# Reshaping a minibinder against a TetR/AcrR family regulator

The target is a TetR/AcrR family transcriptional regulator from Corynebacterium. The site lies mainly on a run of short helices near its N-terminus, where exposed nonpolar side chains sit among charged ones. The binder, a 94-residue miniprotein, meets it with its first two helices.

Target sequence: MTDLTDSTPISSSTEVNASGGRRRSDETRGCILDHARVAFNQRPYSEVSLKEIAADAGVSAPLIIKYFGTKENLYEAQLDFSAVAERIAGMDFNSLGTSLVRVVMESPEDSPNSLIRKLADAGGNRHIVSTLGQVFRAQVVSPVLQRVSSEADELTRAGHGEEVSDAEMRAEAAISMLIGVEMMRRLITQDYFNQADVDTFVDYYGSLVQKVLDGRVGEV

Starting binder: SDRDRERDRELEELAMEVLEGIEAAMELDSPEDRREARENILRHVRRKDEAREARGGRGALRSELARRLRDWLADNPDAEPRSRAFARELIREL

Computed backbone of the complex, before any changes:
């Protein structure tokens, strides 16, 4: 036990100058994150230990605390939905619904960043579930809201605008539909989704999500 | 109530994880490393108390940690002086 905490890979990091120290510190932090992602995606949260991550990363467990403070903060830091956020920021608003459904449908079955898989791996741990929700809100929900709000502001300036007042409802509803597709795909009717023509499914559900984003709820 | 028992269990789990991190941080050799660990621990604790308050609960994690750290100091008078100093610094900032 104590032998793993006496690892020598850390002893040489004390010689760095200000600029070199920051660069090596960033690299060490990134290495810890990479190994944390592997560990948290292989086992439930409660079964992952900082000693195990440290051993895999070739660092001491105290060094993980230096960079992250706690196991929960390390868990939070390795959560990454940024690929979805970048898609949201880069997509044309008129095809955002179709694009988001395609992201869900084309996500690998074993994706380490699936919200549904992350919920199962939390094992009923309420503070981990809360953390997962907060990260998902920041990285997925808020960007969708920003896109809906920006589109509503443009429509208002062009004289079309009553939609600003319900942008939050539109974003929430669109995300609810995407989560539902993910749940059905991964858990409930997997065989249906495995046999479905992806493009046909994306066209169908994407048009529904787009109607919600556009504020056209009664036009389902 | 079942809700009160869940909140107590959540607080217990949070506190135990933070204390394990504090114990690990006491092993850091460099004063600068210990300072960074302390800052990151405090930032995390403050965020968790804020999140608990946003859900209509009480942010009790700071006070629970301070209590446990004071107990640790009382129970461990011959612990390494820098470990005891680390605990006192945390208590002061919680």
């Amino acid at each position: 036990m104590t032998d793993l905490t006496d690892s020598t890979p850390i002893s040489s990091s004390t010689e760095v100058n200000a600029s070199g120290g920051r660069r090596r510190s960033d690299e060490t932090r990134g290495c810890i994150l990479d190994h944390a992602r592997v560990a948290f995606n292989q086992r439930p949260y409660s079964e992952v230990s900082l000693k195990e991550i440290a051993a895999d990363a070739g660092v001491s467990a105290p060094l993980i605390i230096k960079y992250f403070g706690t196991k929960e903060n390390l868990y939070e830091a390795q959560l990454d939905f940024s690929a979805v956020a970048e898609r949201i920021a880069g997509m044309d608003f008129n095809s955002l619904g179709t694009s988001l459904v395609r992201v869900v449908m084309e996500s690998p079955e074993d994706s380490p960043n699936s919200l549904i898989r992350k919920l199962a791996d939390a094992g009923g741990n309420r503070h981990i579930v809360s953390t997962l929700g907060q990260v998902f809100r920041a990285q997925v929900v808020s960007p969708v809201l920003q896109r809906v709000s920006s589109e509503a502001d443009e429509l208002t300036r062009a004289g079309h605008g009553e939609e600003v007042s319900d942008a939050e409802m539109r974003a929430e509803a669109a995300i609810s539909m995407l989560i539902g597709v993910e749940m059905m795909r991964r858990l409930i009717t997997q065989d249906y989704f495995n046999q479905a023509d992806v493009d046909t499914f994306v066209d169908y559900y994407g048009s529904l999500v787009q109607k919600v984003l556009d504020g056209r709820v009664g036009e389902v | 109530s079942d809700r009160d028992r869940e909140r107590d269990r959540e607080l217990e789990e949070l506190a135990m994880e933070v204390l394990e991190g504090i114990e690990a941080a006491m092993e850091l050799d460099s004063p600068e490393d210990r300072r960074e660990a302390r800052e990151n621990i405090l930032r995390h604790v403050r965020r968790k108390d804020e999140a608990r308050e946003a859900r209509g609960g009480r942010g009790a994690l700071r006070s629970e940690l301070a209590r446990r750290l004071r107990d640790w100091l009382a129970d461990n008078p011959d612990a390494e002086p820098r470990s005891r100093a680390f605990a006192r610094e945390l208590i002061r900032e919680l």

Every structure and binding effect described here comes from computation, and none from laboratory measurement. Each round mutates the current lead, the best design so far, and is compared with it.

## Round 1: glutamate 17 to aspartate, aspartate 33 to serine, alanine 37 to glycine, arginine 47 to glutamine

In the binder's first helix, Glu17 hydrogen-bonds to target Tyr45. In its second, Ala37 rests on target Ile65, while Asp33 and Arg47 form salt bridges with target Lys66 and Glu76.

The variant ranks far lower, with no reliable binding pose. Losing salt bridges and placing a flexible glycine in a helix could both hurt, but the effects cannot be separated.

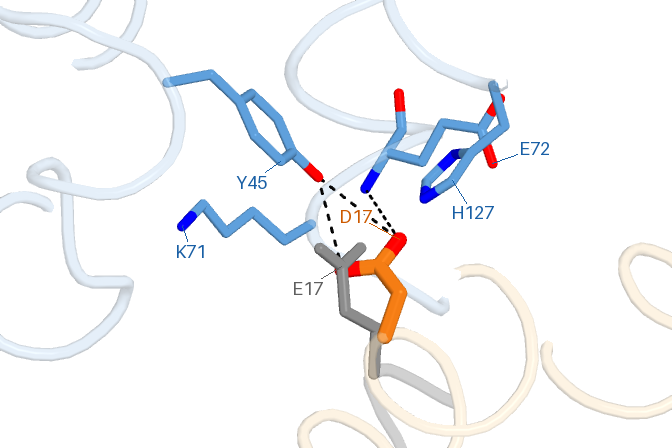
Glutamate 17 to aspartate near target Tyr45 and Glu72, with the old side chain gray, the new one orange and target residues blue. Each close-up shows one of several predicted models, with close polar atoms joined by dashes; only those that persist from model to model count as bonds in the text.

## Round 2: glutamate 17 to isoleucine

Besides hydrogen-bonding to target Tyr45, binder Glu17 lies against its ring, close to the like charge of target Glu72.

The mutation is predicted to be very harmful, and the model cannot place the binder with confidence. Isoleucine removes the charge repulsion, but its branched, nonpolar side chain probably suits these polar neighbors poorly.

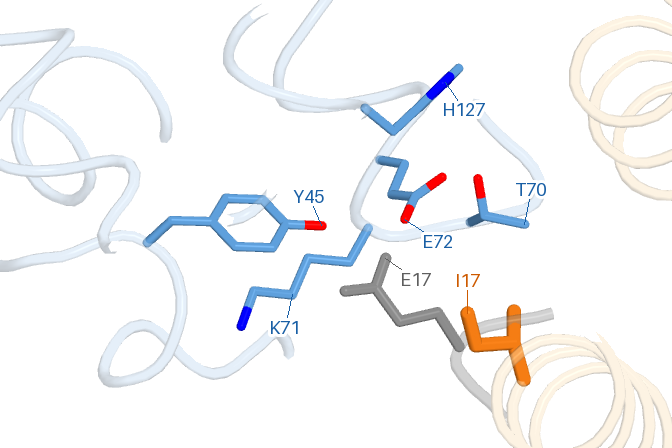
Glutamate 17 to isoleucine beside target Tyr45, Lys71 and Glu72.

## Round 3: leucine 28 to phenylalanine

Binder Leu28, in the loop between the two helices, leans on target Pro62.

This design is expected to be a much weaker binder and has no dependable pose. The rigid ring may not fit where leucine does.

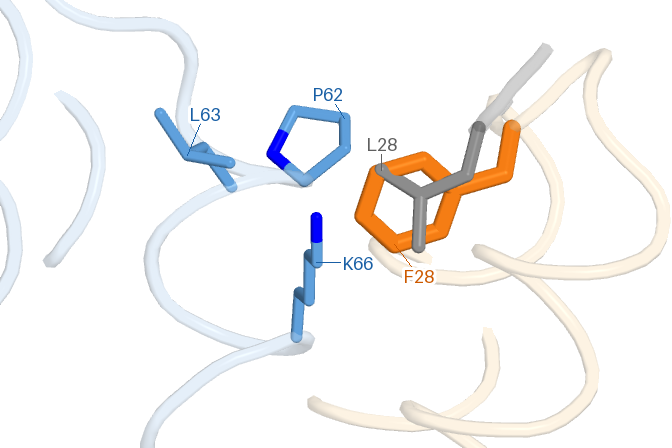
Leucine 28 to phenylalanine near target Pro62, Leu63 and Lys66.

## Round 4: leucine 28 to serine

Here the same leucine on target Pro62 gives way to a small polar residue.

The variant ranks lower. Serine only grazes Pro62, and binder Glu36 loses its salt bridge to target Lys66, although a few contacts form elsewhere. With round 3, this suggests that the position needs a nonpolar group of about leucine's size and shape.

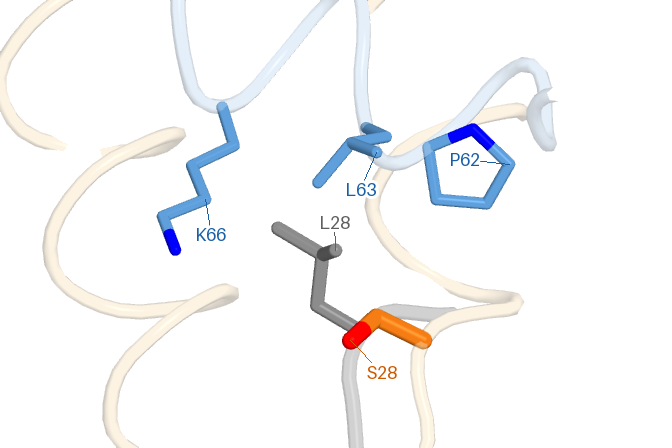
Leucine 28 to serine near target Pro62 and Lys66.

## Round 5: glutamate 17 to serine

Serine offers a short, neutral replacement for the binder glutamate that bonds to target Tyr45.

The change is computed to be unfavorable. Ser17 scarcely reaches target Tyr45 or Glu72, and binder Ile41 slips off target Ile65. In this setting, the lost contacts apparently outweigh any relief of repulsion.

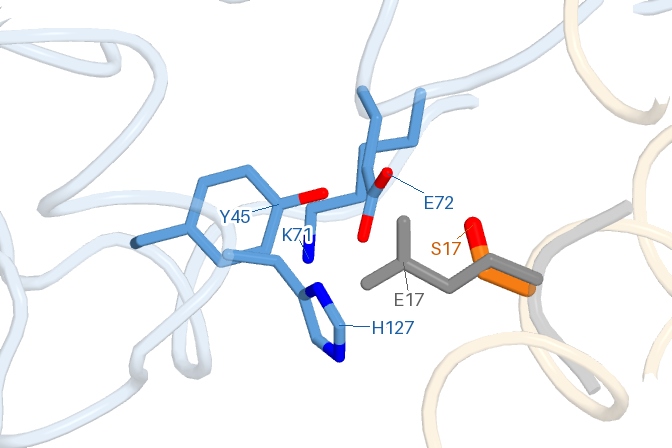
Glutamate 17 to serine beside target Tyr45 and Glu72.

## Round 6: glutamate 10 to alanine, aspartate 33 to glutamate, alanine 37 to asparagine, lysine 48 to asparagine

Binder Glu10 touches target His127, and Ala37 sits on target Ile65. Binder Asp33 and Lys48 pair with target Lys66 and Glu72, respectively.

Together the mutations are predicted to be very harmful, leaving the pose uncertain. A larger, polar residue against Ile65 is one possible cause among several.

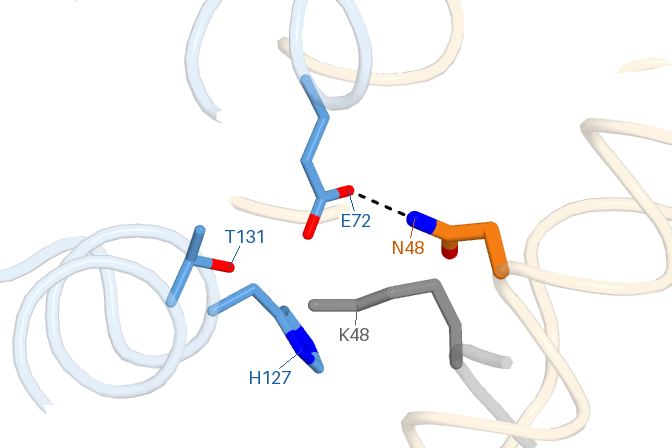
Lysine 48 to asparagine near target Glu72, His127 and Thr131.

## Round 7: histidine 44 to phenylalanine

His44, on the binder's second helix, hydrogen-bonds to target Thr70 and lies across Thr70, Glu72 and Asn73.

The variant is expected to be a stronger binder and becomes the current lead. Phenylalanine covers the same residues without the hydrogen bond. Burying a ring seems to matter more here, and a nonpolar ring is easier to strip of water.

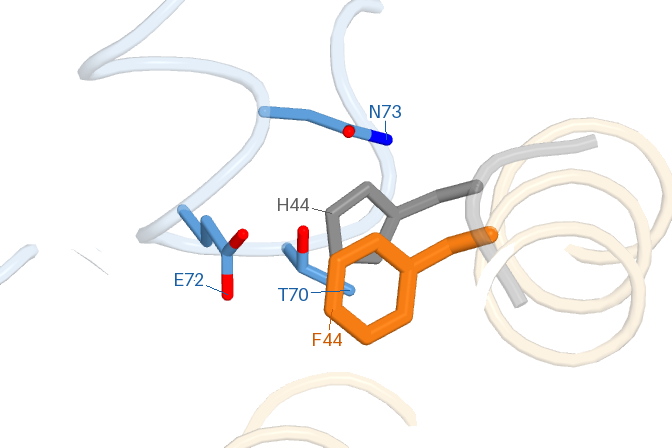
Histidine 44 to phenylalanine over target Thr70, Glu72 and Asn73.

## Round 8: alanine 37 to leucine

The methyl group of binder Ala37 sits directly against target Ile65.

The design ranks far lower and yields no trustworthy pose. Leucine matches Ile65 chemically, so the likely problem is lack of room.

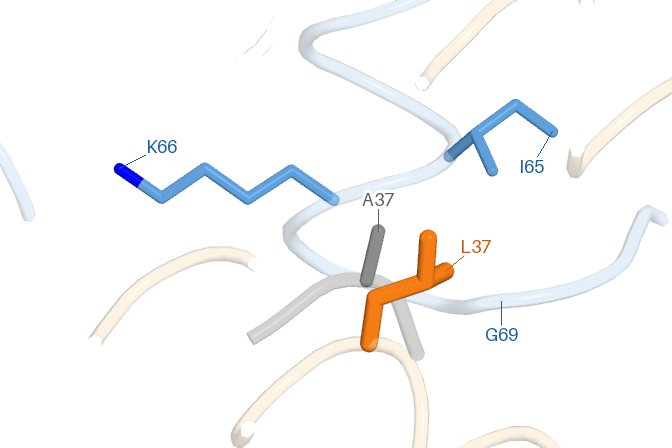
Alanine 37 to leucine near target Ile65, Lys66 and Gly69.

## Round 9: asparagine 40 to leucine

Binder Asn40 hydrogen-bonds to the backbone of target Lys66 and Tyr67 and touches Phe68.

The mutation is predicted to be helpful and joins Phe44 in the current lead. Leu40 nestles against target Phe68 and Gly69. Elsewhere, binder Ala24 reaches target Ile65 and binder Lys48 bonds to target Thr131, while binder Glu36 leaves target Lys66. Nonpolar packing plausibly compensates for the lost hydrogen bonds.

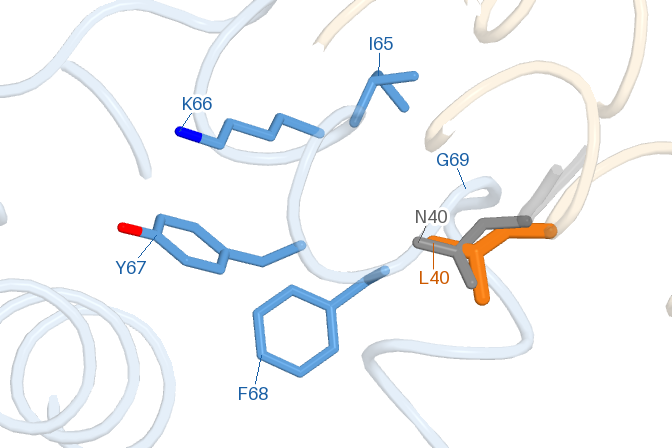
Asparagine 40 to leucine beside the target stretch from Ile65 to Gly69.

## Round 10: glutamate 10 to aspartate, leucine 28 to aspartate, alanine 37 to valine, phenylalanine 44 to histidine

Binder Glu10 only brushes target Arg126 and His127. Binder Leu28 contacts target Pro62 and Lys66, Ala37 meets target Ile65, and Phe44 covers target Thr70 and Glu72.

The set is computed to be strongly unfavorable, and no clear pose emerges. It reverses round 7 and disturbs two positions that have already proved sensitive, so several causes are plausible.

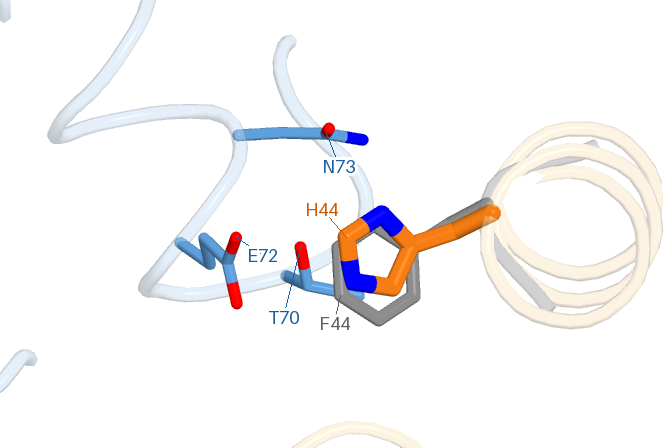
Phenylalanine 44 to histidine near target Thr70, Glu72 and Asn73, with the variant laid onto the earlier design's pose.

## Round 11: glutamate 6 to lysine

Near the binder's N-terminus, Glu6 forms a salt bridge with target Arg126.

Reversing the charge is predicted to be harmless, though no improvement, so the lead stands. Lys6 makes no lasting target contact, but binder Glu10 takes over the salt bridge, which may explain the tolerance.

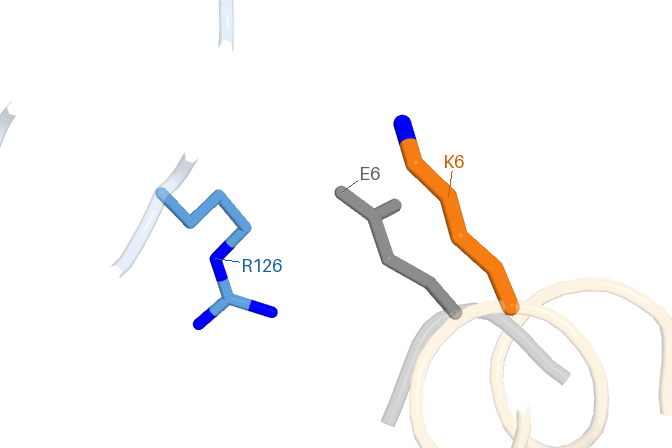
Glutamate 6 to lysine near target Arg126.

## Round 12: glutamate 10 to aspartate, glutamate 27 to aspartate, leucine 28 to phenylalanine, arginine 35 to glutamate

Binder Glu27 and Leu28 both lie against target Pro62, and Leu28 also reaches target Lys66. Binder Glu10 skims target Arg126 and His127, while Arg35 has no regular partner on the target.

The variant ranks far lower, without a credible pose. Phe28 did similar damage alone in round 3 and could be enough to explain this.

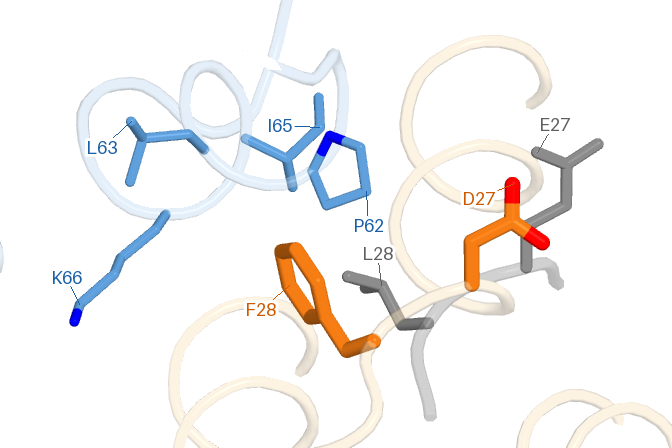
Leucine 28 to phenylalanine and glutamate 27 to aspartate near target Pro62 and Lys66.

## Round 13: alanine 37 to isoleucine

Binder Ala37, still against target Ile65, now gives way to a beta-branched residue.

A much weaker binder is expected, and the model finds no convincing placement. As with leucine, the added bulk probably keeps the helix from settling close to the target.

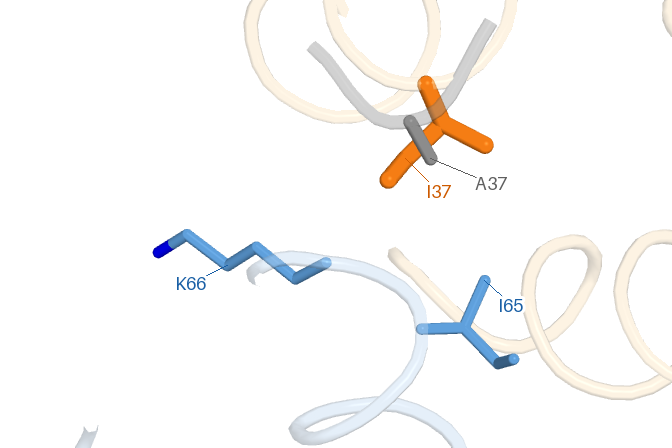
Alanine 37 to isoleucine near target Ile65 and Lys66.

## Round 14: glutamate 6 to aspartate

This mutation keeps the charge of binder Glu6 but shortens its reach toward target Arg126.

The ranking is essentially unchanged, and the lead keeps glutamate. Asp6 hardly contacts Arg126, which again suggests that this peripheral salt bridge is dispensable.

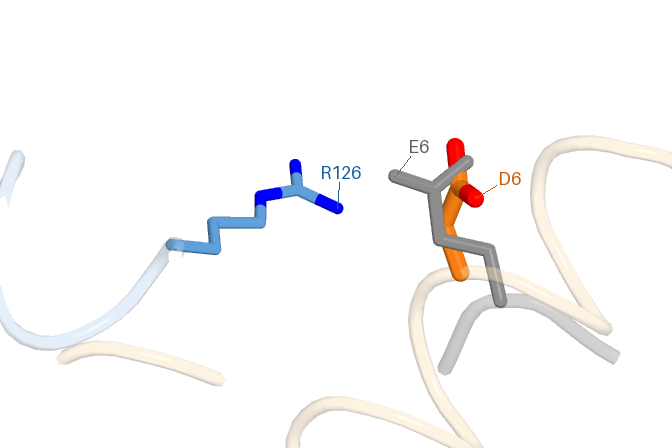
Glutamate 6 to aspartate near target Arg126.

## Round 15: glutamate 17 to serine, alanine 24 to leucine, leucine 40 to asparagine, lysine 48 to phenylalanine

Binder Glu17 bonds to target Tyr45, Ala24 touches target Ile65, and Leu40 lies on target Phe68 and Gly69. Binder Lys48 pairs with target Glu72 and hydrogen-bonds to Thr131.

The combination ranks higher, and all four mutations enter the current lead. Leu24 spreads across target Leu50, Ala61 and Ile65, and Phe48 meets target His127. Ser17 hydrogen-bonds to target Glu72, while Asn40 regains its bonds to the backbone of target Lys66 and Tyr67.

Broader nonpolar contact may contribute, but no single mutation can be credited. Serine 17 was unfavorable alone, and asparagine 40 previously ranked below leucine, so either their value depends on context or the other mutations outweigh them.

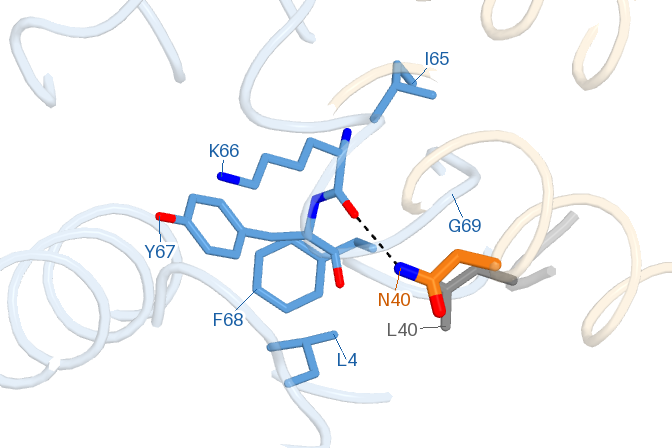
Leucine 40 to asparagine beside target Lys66, Tyr67, Phe68 and Gly69.

## Round 16: glycine 21 to valine, leucine 24 to aspartate, alanine 25 to serine, asparagine 40 to leucine

Binder Gly21, Leu24 and Ala25 all face target Ile65, the glycine only just touching it and the leucine also covering target Leu50 and Ala61. Binder Asn40 bonds to the target backbone.

These mutations are computed to be strongly unfavorable, and the binder adopts a different pose. Val21 lodges against target Ala61, Pro62 and Ile65, Asp24 turns to target Lys51 and the Ala61 backbone, and Ser25 and Leu40 end up near target Pro62. Added charge and bulk at this nonpolar patch may together displace the helices.

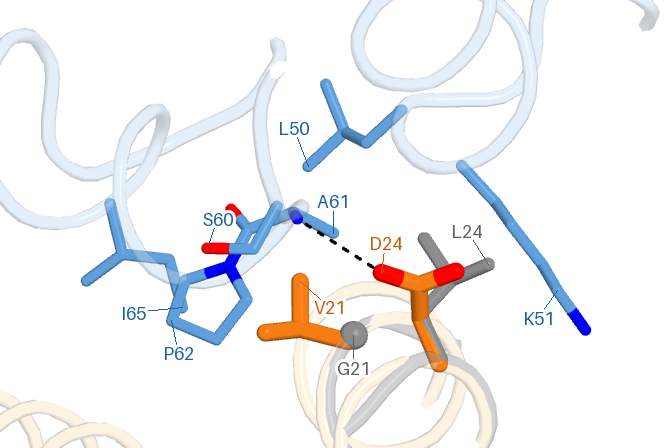
Leucine 24 to aspartate and glycine 21 to valine near target Leu50, Lys51, Ala61 and Ile65, with the old binder laid onto the new pose.

## Round 17: glutamate 27 to isoleucine

Glu27, at the end of the binder's first helix, rests against target Pro62.

The mutation is computed to be neutral and is not kept. Isoleucine makes the same contact, suggesting that the glutamate's carbon chain already supplies what the proline needs.

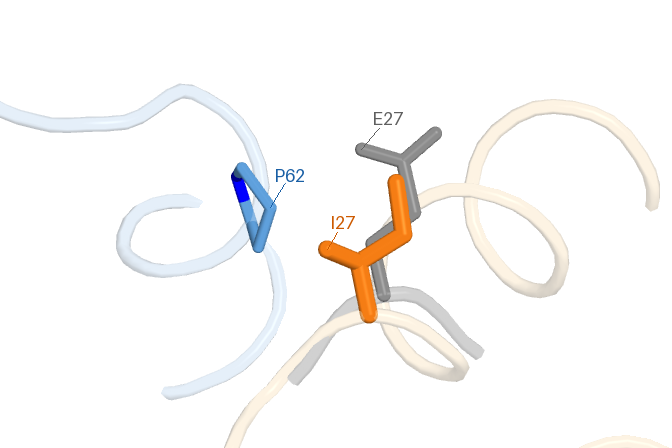
Glutamate 27 to isoleucine beside target Pro62.

## Round 18: glutamate 27 to lysine, glutamate 36 to serine, asparagine 40 to glutamine, phenylalanine 44 to leucine

Binder Glu27 touches target Pro62, Glu36 touches target Lys66, and Asn40 bonds to the backbone of target Lys66 and Tyr67. Binder Phe44 spans target Thr70, Glu72, Asn73 and His127.

The variant is expected to be a weaker binder, and its pose shifts. Lys27 stays on Pro62 and Ser36 bonds to the Lys66 backbone, but Gln40 moves to target Phe68 and Asn73, and Leu44 misses His127. Binder Ala25 and Ile41 both lose target Ile65, and that looser packing may account for the decline.

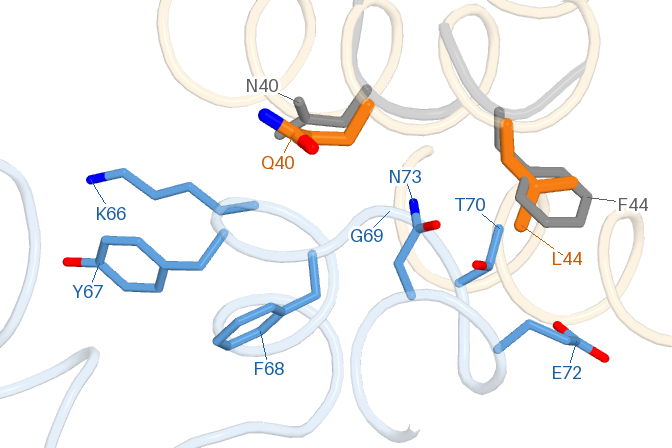
Phenylalanine 44 to leucine and asparagine 40 to glutamine along target Lys66 to Asn73, with the old binder laid onto the new pose.

## The resulting design

The best design is the lead from round 15. It differs from the start by Ser17, Leu24, Phe44 and Phe48, ranks far higher, and has a confidently predicted interface.

Final binder: SDRDRERDRELEELAMSVLEGIELAMELDSPEDRREARENILRFVRRFDEAREARGGRGALRSELARRLRDWLADNPDAEPRSRAFARELIREL

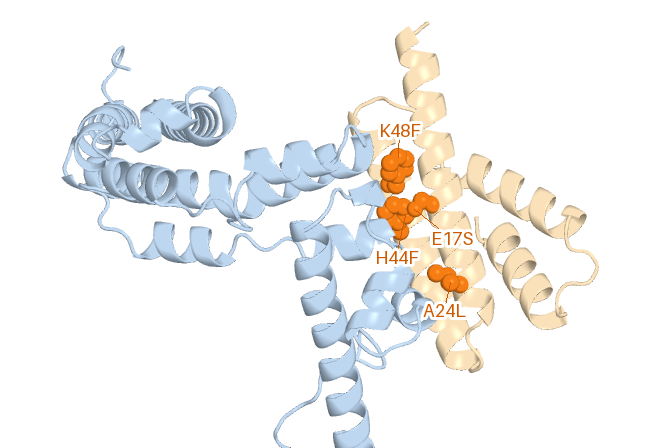
The whole complex, with the target pale blue, the binder pale orange and side chains that differ from the start as orange spheres.

## What this target wants

The predictions favor a close nonpolar fit around target Ile65 and Pro62. Binder Leu24, Ala25, Ala37 and Ile41 surround the isoleucine, and Leu28 covers the proline. Position 37 does best as alanine and position 28 as leucine. The models argue against bulk at 37, against phenylalanine or serine at 28 and, less directly, against charge at 24.

Over target Thr70, Glu72 and Asn73, they favor phenylalanine at binder position 44, the one retained mutation tested alone. Phe48 against target His127 and Ser17 bonded to target Glu72 are supported only as part of a combination, and isoleucine at 17 is predicted to be harmful. Position 40 can use either asparagine's backbone hydrogen bonds or leucine's packing, depending on context.

Binder Asp33 and Arg47 keep their modelled salt bridges to target Lys66 and Glu76, though neither was tested alone. Positions 6 and 27 appear tolerant, with little predicted gain from the replacements tried.